Designing an antibody Fv against a nif11-like leader peptide

The target is a putative ribosomally synthesized peptide with a nif11-like leader, from Prolixibacteraceae, possibly one domain of it: MAINDAMKFIRESQKDYELRKQVNQCTPDDLFEKLKALGYEFDQSEFEESINMMHVKCQFEEQANQLMQTDMWFKMLLS

The starting Fv, numbered sequentially along each chain: VH: QVQLQESGPGLVAPSQSLSITCTVSGFSLTSYKVNWVRQPPGKGLEWLGMIWRDGSTSYNSALKSRLSISKDNSKSQVFLKMNSLHTDDTARYYCARAQISYMDYWGQGTTVTVSS VL: DIVLTQSPASLSASVGETVTITCRASGNVYKFTAWYQQKQGKSPQLLVYYADYLADGVPSRFSGSGSGTQYSLKINSLQPDDFGSYYCQHYLNDIFTFGGGTKLEIK

Computed backbone of the complex, before any changes:
Amino acid sequence: MAINDAMKFIRESQKDYELRKQVNQCTPDDLFEKLKALGYEFDQSEFEESINMMHVKCQFEEQANQLMQTDMWFKMLLS
Amino acid sequence: QVQLQESGPGLVAPSQSLSITCTVSGFSLTSYKVNWVRQPPGKGLEWLGMIWRDGSTSYNSALKSRLSISKDNSKSQVFLKMNSLHTDDTARYYCARAQISYMDYWGQGTTVTVSS
Amino acid sequence: DIVLTQSPASLSASVGETVTITCRASGNVYKFTAWYQQKQGKSPQLLVYYADYLADGVPSRFSGSGSGTQYSLKINSLQPDDFGSYYCQHYLNDIFTFGGGTKLEIK
């Protein structure tokens, strides 16, 4: 299920400098194709659902801040 | 290679309008955002506004009533218009390409002097 | 709106020294910060984005750090070519804001 790919991408983009750098170079039109080439197949609604699911599991403010940062970052990639 | 170049009037009288053109090459205006930033002599950088790839805009709240940003994708041009000029609007005006949350390529800037 | 307070406003240092410039935000900016170098008479150039990512072609003696409301630019082993002005910047809610700048002068 593509939710698993979205959650994997969220976790890895928080700690993998080179992954984040490569994704930062995308335009909105080629973002999801690039992500698929990197091993992550999901759409925007699956990303949003994954953020919501992971937010419910946060126990600490730092975890929630990192997740919010990732959500904001991804929305900026699309705009 | 990515380039941005500003072209403006040089000298403008107070109360008149400023029009500056940013001509871009090496990238498409349908794929990137473009910002306008100014710098008064001897002072810091001040963000003026941004145009998104879809043509929507965002402006510095203090200047919003006087600013208009537009573009022509087919000509690779972004336009800044500022109305009701004051001498305090004397500055070097830059356009810059935005990548997500930062400006990775800047034009050389064009100096605009607002004086009688 | 978020206010960025940059310090110091000016700084003198010798070649070979290490300097740190700070940028304090009035609220959490979630690492959506960048640093720019501006040499006299030139356009700004990107040094650091996303708080701690080094822009392509920038020497590794530059580094950024920070989270929340506190951010820093560090320049190791200062070179003569490093003098000029430095600006921090944030982006949130479709708005860019710059810090007031730091003028770095080589002794």

All structures and effects on binding here are computed predictions, not measurements.

Heavy-chain R53, in CDR-H2, rests against target P28 and forms a salt bridge with D29. How does the R53W variant stack up against the incumbent (the best design so far) on predicted binding?

Result: Far behind it. The variant cannot be placed reliably on the target. Tryptophan is bulky and uncharged, so it probably suits this acidic spot poorly.

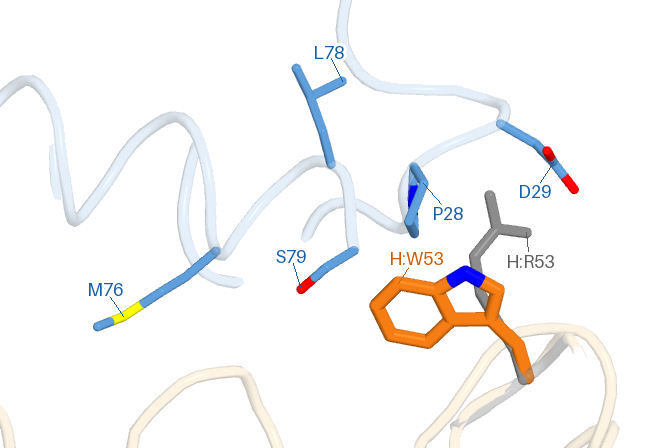
Heavy-chain R53W overlaid on the incumbent's pose near target P28 and D29, with the old side chain gray, the new one orange and target residues blue. Here and below, any dashes link polar atoms that lie close in one sampled model; the text counts only contacts that most of the models share.

Heavy-chain Y32 contacts target T27 and Y102 grazes N24. Light-chain N28 grazes target N65, while Y50 lies against R20 and Q69 and hydrogen-bonds to both. Does predicted binding survive heavy-chain Y32A+Y102F with light-chain N28T+Y50R intact?

Result: No, it weakens greatly, and no dependable complex emerges. Arginine beside target R20 could be repelled, but no single edit can be blamed.

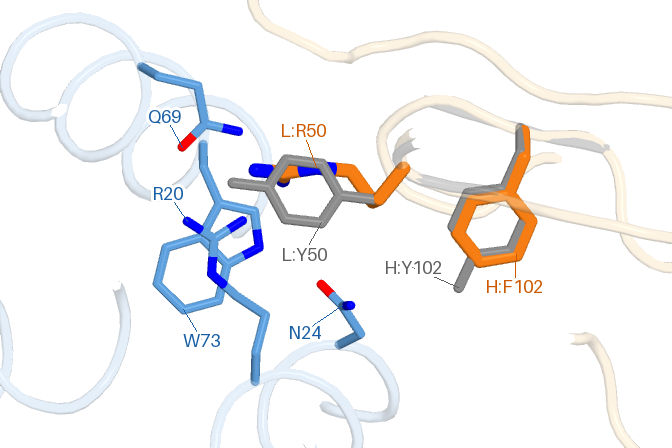
Light-chain Y50R and heavy-chain Y102F overlaid on the incumbent's pose near target R20, N24 and Q69.

Light-chain D52, in CDR-L2, only brushes target Y17. Claim: the D52E variant and the incumbent are predicted to bind about equally. True or false?

Result: False; the variant is predicted to bind worse. E52 makes no lasting contact, although heavy-chain K33 now reaches target S79. These contacts do not explain the decline.

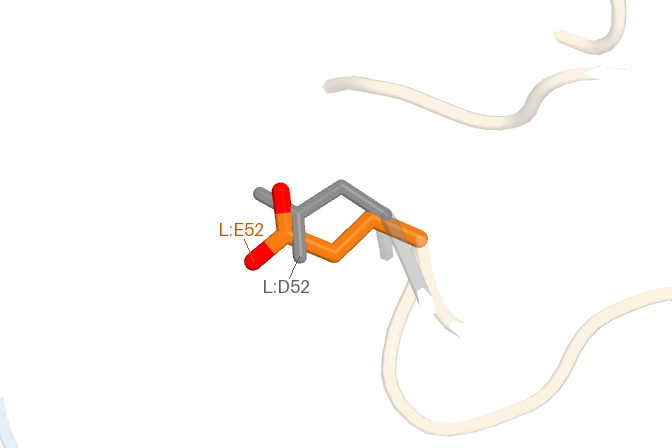
Light-chain D52E, with no target residue near enough to draw.

Light-chain Y30, in CDR-L1, lies across target N65, M68, Q69 and M72, and its backbone hydrogen-bonds to Q69. Is the Y30D variant expected to bind worse than the incumbent?

Result: Yes, far worse, with its position on the target uncertain. A short, charged aspartate is probably a poor substitute for a ring covering methionines on a helix.

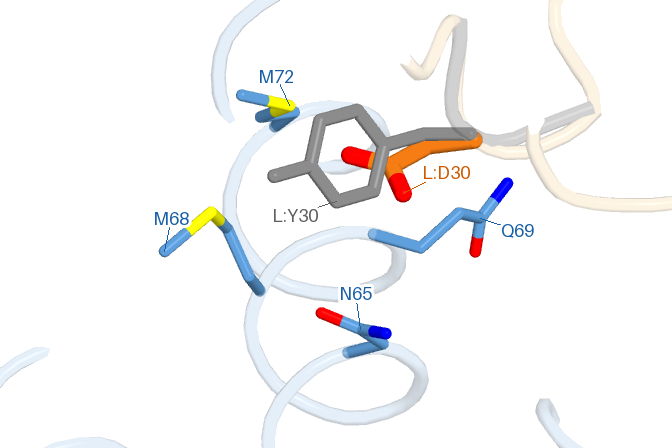
Light-chain Y30D overlaid on the incumbent's pose near target M68, Q69 and M72.

Light-chain Y53, in CDR-L2, sits against target Y17, R20 and K21. True or false: the Y53T variant would outperform the incumbent in predicted binding.

Result: False, it would underperform. T53 holds no steady contact, and light-chain Y50 loses its hydrogen bond to target R20, though light-chain K31 gains contact with Q69. Threonine seems too short to span this patch.

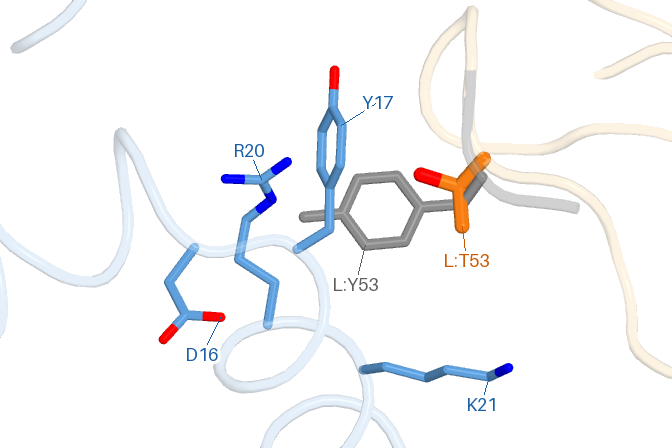
Light-chain Y53T near target Y17, R20 and K21.

Heavy-chain W52 touches target S79, and I100 nestles against N24, M76 and L77. Light-chain Y30 and Y53 cover the patches just described. How does heavy-chain W52S+I100V with light-chain Y30G+Y53F change predicted binding?

Result: It erodes binding severely, leaving no trustworthy arrangement. Losing the light-chain Y30 ring is a plausible cause, but the edits cannot be separated here.

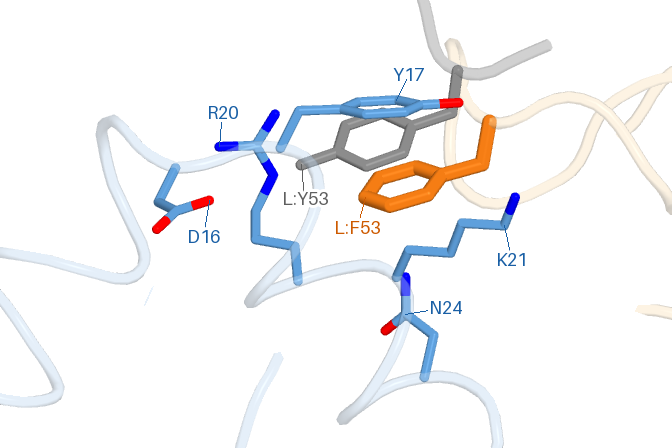
Light-chain Y53F near target Y17, R20 and K21.

Heavy-chain S31 skims target T27 and P28, and K33 skims M76 and S79. Light-chain Y53 leans on target Y17, R20 and K21. How does heavy-chain S31Y+K33Y with light-chain Y53Q compare with the incumbent on predicted binding?

Result: Far behind it, with no clear docking position. The new CDR-H1 rings may crowd the target, or the light-chain ring may be missed.

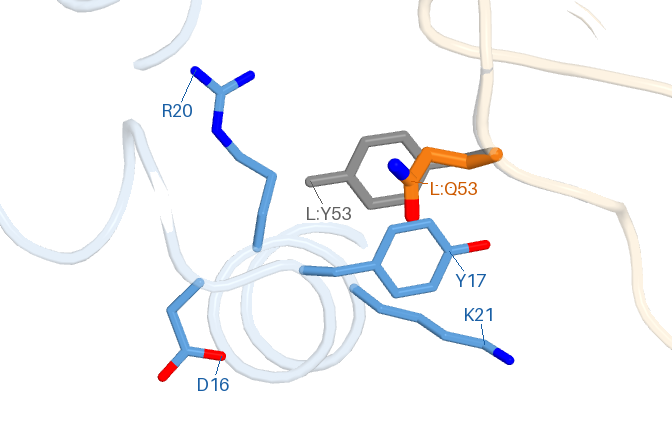
Light-chain Y53Q overlaid on the incumbent's pose near target Y17, R20 and K21.

Light-chain Y91, in CDR-L3, presses against target M76. Does predicted binding survive Y91F intact?

Result: Yes, it is about the same, and the incumbent stays. F91 keeps the M76 contact, suggesting that the hydroxyl contributes little.

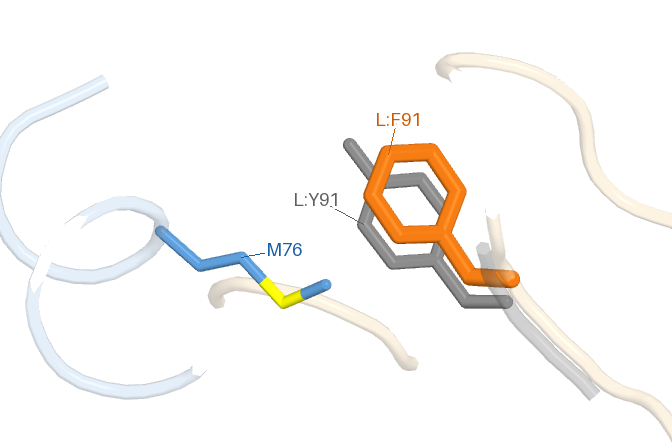
Light-chain Y91F beside target M76.

Heavy-chain Y32 meets target T27, heavy-chain I100 meets N24, M76 and L77, and light-chain Y53 meets Y17, R20 and K21. Claim: heavy-chain Y32S+I100Y with light-chain Y53L leaves predicted binding about equal. True or false?

Result: False; the variant is predicted to bind worse. Heavy-chain S32 loses touch, while Y100 adds target P28 and a hydrogen bond to the C26 backbone. Light-chain L53 trades K21 for N24, and D52 gains a salt bridge with R20. However, light-chain Y30 and F32 lose interactions with target Q69, and heavy-chain R53 leaves P28. The new contacts may come at the cost of the original fit.

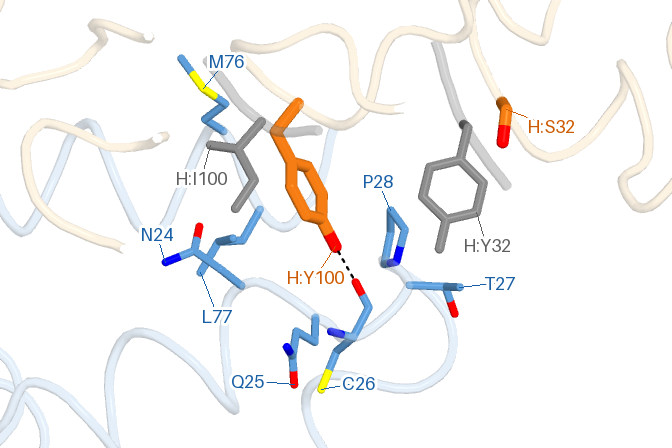
Heavy-chain I100Y+Y32S near target N24, C26, T27, P28, M76 and L77.

Heavy-chain I100, in CDR-H3, sits where target N24 meets M76 and L77. Is the I100V variant, with no other edit, expected to bind worse than the incumbent?

Result: No, it is predicted to bind better and becomes the incumbent. V100 keeps only M76, and light-chain Y50 eases off target Q69, but heavy-chain Y102 gains a hydrogen bond to N24. The smaller side chain may let the loop settle more comfortably.

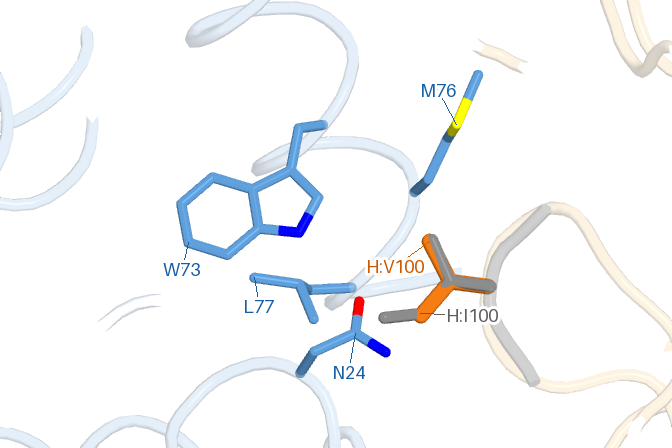
Heavy-chain I100V near target N24, M76 and L77.

Heavy-chain S31 now touches target T27, and W52 touches S79. Light-chain F32, in CDR-L1, fits against target Q69, M72, W73 and M76. True or false: heavy-chain S31Q+W52H with light-chain F32L would outperform the incumbent in predicted binding.

Result: False, it would fall far short, and its placement is unreliable. Leucine may fill the hydrophobic patch less well than a flat ring, though that edit is not isolated.

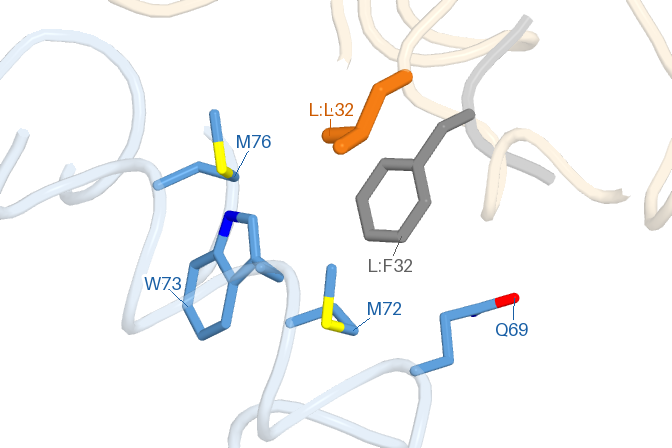
Light-chain F32L near target Q69, M72, W73 and M76.

Heavy-chain A98 and D104, in CDR-H3, make no regular target contact, and light-chain K31 grazes Q69. How does heavy-chain A98R+D104E with light-chain K31Q change predicted binding?

Result: It boosts binding, and all these edits carry forward. Heavy-chain R98 just reaches target M76 and S79, while E104 and light-chain Q31 make no steady contact. Heavy-chain K33 and R53 gain hydrogen bonds to the S79 backbone, although the R53 salt bridge and the light-chain Y30 bond to Q69 disappear. A better hold on the target's chain end may explain the gain, but no edit earns sole credit.

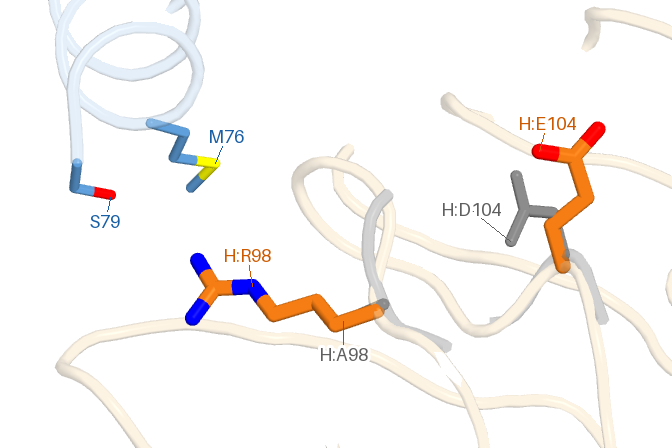
Heavy-chain A98R+D104E near target M76 and S79.

Heavy-chain K33, in CDR-H1, now hydrogen-bonds to the backbone of target S79. How does the K33S variant stack up against the incumbent on predicted binding?

Result: Ahead of it, so K33S is kept. S33 itself has no stable contact. Heavy-chain R98 takes up the S79 backbone, and R53 leaves it to pair with target D29 again. Removing lysine probably relieves a crowd of positive charges.

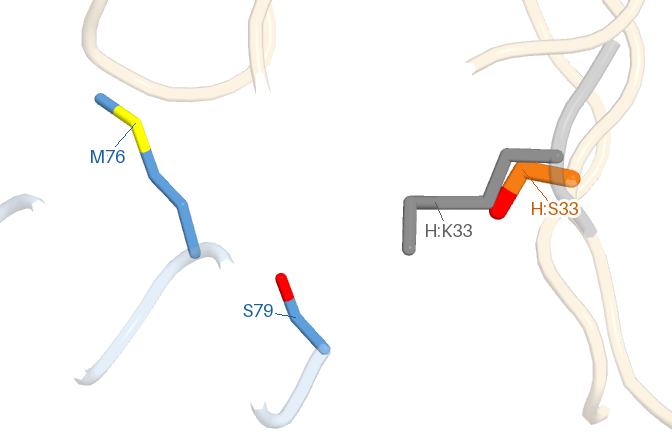
Heavy-chain K33S near target M76 and S79.

Heavy-chain Y102 hydrogen-bonds to target N24. Light-chain F32 covers target Q69, M72, W73 and M76, and Y50 brushes R20. Does predicted binding survive heavy-chain Y102R with light-chain F32I+Y50L intact?

Result: No, it weakens sharply. Heavy-chain R102 bonds to the N24 backbone. Light-chain I32 loses target W73, which L50 picks up. Giving up the light-chain rings may be the cost, though neither edit is tested alone.

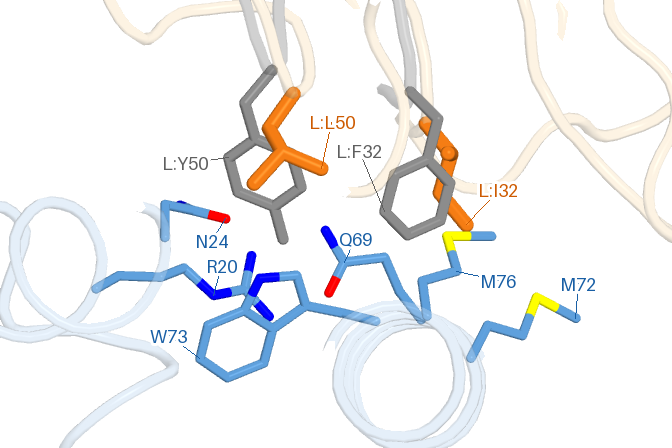
Light-chain F32I+Y50L near target R20, M72, W73 and M76.

In the light chain, Y30 covers target M68, Q69 and M72, framework Y49 skims K21 and N24, D56 forms a salt bridge with K21, and Y91 touches M76. Claim: the Y30M+Y49L+D56L+Y91R variant and the incumbent are predicted to bind about equally. True or false?

Result: False; it is predicted to bind far worse, with no convincing complex. Stripping away rings and putting a charge beside target M76 could both contribute.

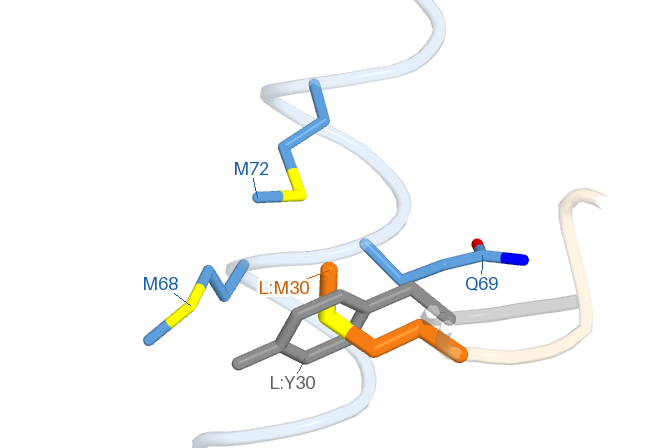
Light-chain Y30M overlaid on the incumbent's pose near target M68, Q69 and M72.

Heavy-chain R53 engages target P28 and D29. Light-chain Y49 lies just within reach of K21 and N24, and Y91 rests on M76. Is heavy-chain R53F with light-chain Y49D+Y91M expected to bind worse than the incumbent?

Result: Yes, far worse. Heavy-chain F53 touches target P28 and S79 but cannot form the salt bridge, and Y102 loses its bond to N24. Light-chain D49 is out of contact, while M91 retains M76. The result echoes heavy-chain R53W, although the other edits may share the blame.

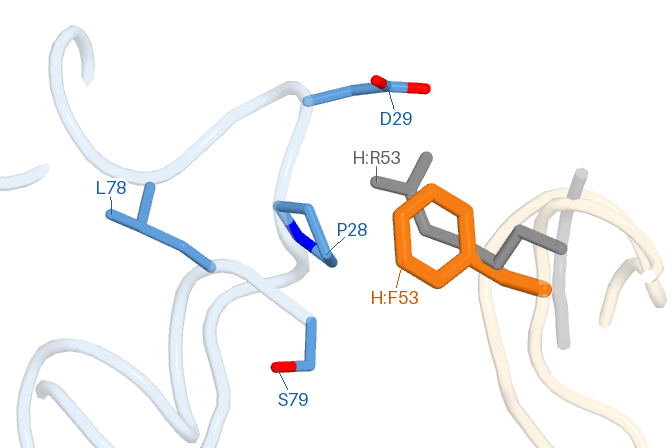
Heavy-chain R53F near target P28, D29 and S79.

Heavy-chain W52 contacts target S79, and Y102 hydrogen-bonds to N24. Heavy-chain V34 and light-chain N93 have no steady contact. True or false: heavy-chain V34F+W52L+Y102R with light-chain N93D would outperform the incumbent in predicted binding.

Result: True, and it becomes the incumbent. Heavy-chain R102 bonds to the N24 backbone and L52 only grazes S79, while F34 and light-chain D93 stay out of contact. Heavy-chain S31 gains a hydrogen bond to target D29, R53 to the L78 backbone, and Q99 to the Q25 backbone. Together these may outweigh the lost light-chain links from L54 to Y17 and D56 to K21. Y102R also appeared in a much weaker variant, so its own share is unclear.

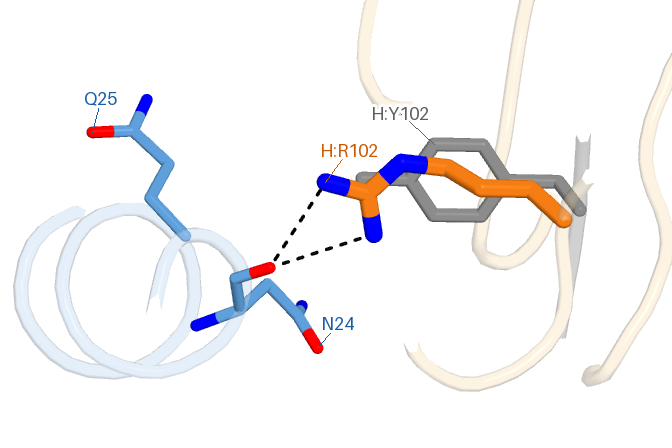
Heavy-chain Y102R near target N24 and Q25.

Heavy-chain L52 grazes target S79. Light-chain Y30 and F32 cover the target from M68 to M76, and Y53 lies on Y17, R20 and K21, hydrogen-bonding to R20 and the Y17 backbone. How does heavy-chain L52R with light-chain Y30R+F32L+Y53K change predicted binding?

Result: It erodes binding heavily, and the docking becomes uncertain. Aromatic cover is lost and a lysine is set beside target R20 and K21, either of which could hurt.

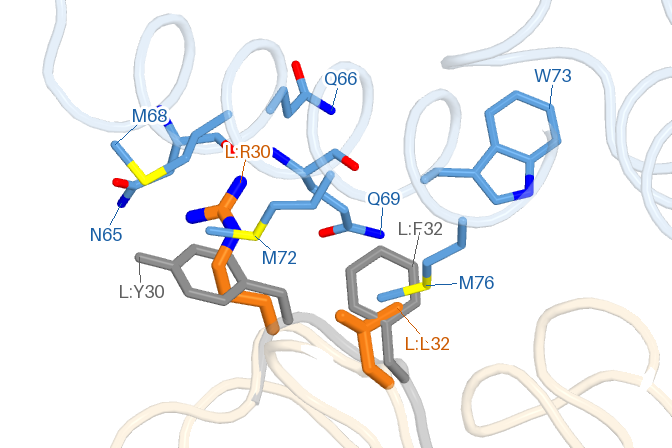
Light-chain Y30R+F32L overlaid on the incumbent's pose near target M68, Q69, M72, W73 and M76.

The best design carries heavy-chain K33S+V34F+W52L+A98R+I100V+Y102R+D104E and light-chain K31Q+N93D. It is predicted to bind far better than the start, with a confidently modelled interface: VH: QVQLQESGPGLVAPSQSLSITCTVSGFSLTSYSFNWVRQPPGKGLEWLGMILRDGSTSYNSALKSRLSISKDNSKSQVFLKMNSLHTDDTARYYCARRQVSRMEYWGQGTTVTVSS VL: DIVLTQSPASLSASVGETVTITCRASGNVYQFTAWYQQKQGKSPQLLVYYADYLADGVPSRFSGSGSGTQYSLKINSLQPDDFGSYYCQHYLDDIFTFGGGTKLEIK

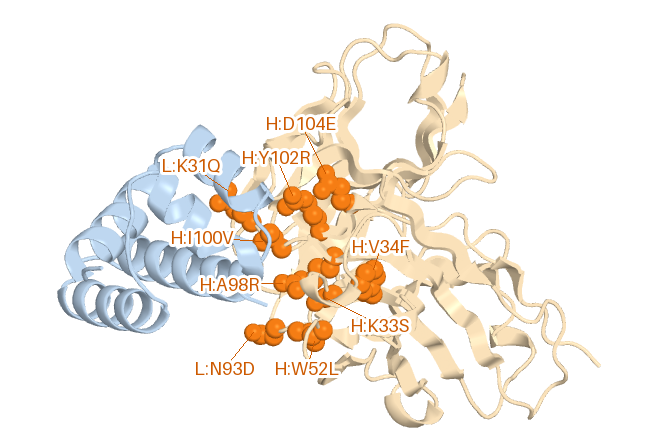
The whole final complex, with the target pale blue, the binder pale orange and side chains that differ from the start as orange spheres.

The predictions favor light-chain aromatic rings against the target's helices: Y30 and F32 over the patch from M68 to M76, Y53 over Y17, R20 and K21, and Y50 between R20 and W73. Single edits support this at Y30 and Y53, while the evidence for F32 and Y50 comes from combinations. At light-chain 91, tyrosine and phenylalanine serve about equally against target M76.

In the heavy chain, they favor a compact valine at 100, against target N24, M76 and L77, surrounded by hydrogen-bond donors. R53 pairs with target D29 and reaches the L78 backbone, R98 holds S79 and the M76 backbone, and Q99 and R102 bond to the backbone from N24 to C26. With R98 present, a small serine at 33 is preferred to lysine.

They argue against shrinking or charging the light-chain rings at 30 and 53, putting an aromatic in place of heavy-chain R53, and lengthening light-chain D52 to glutamate.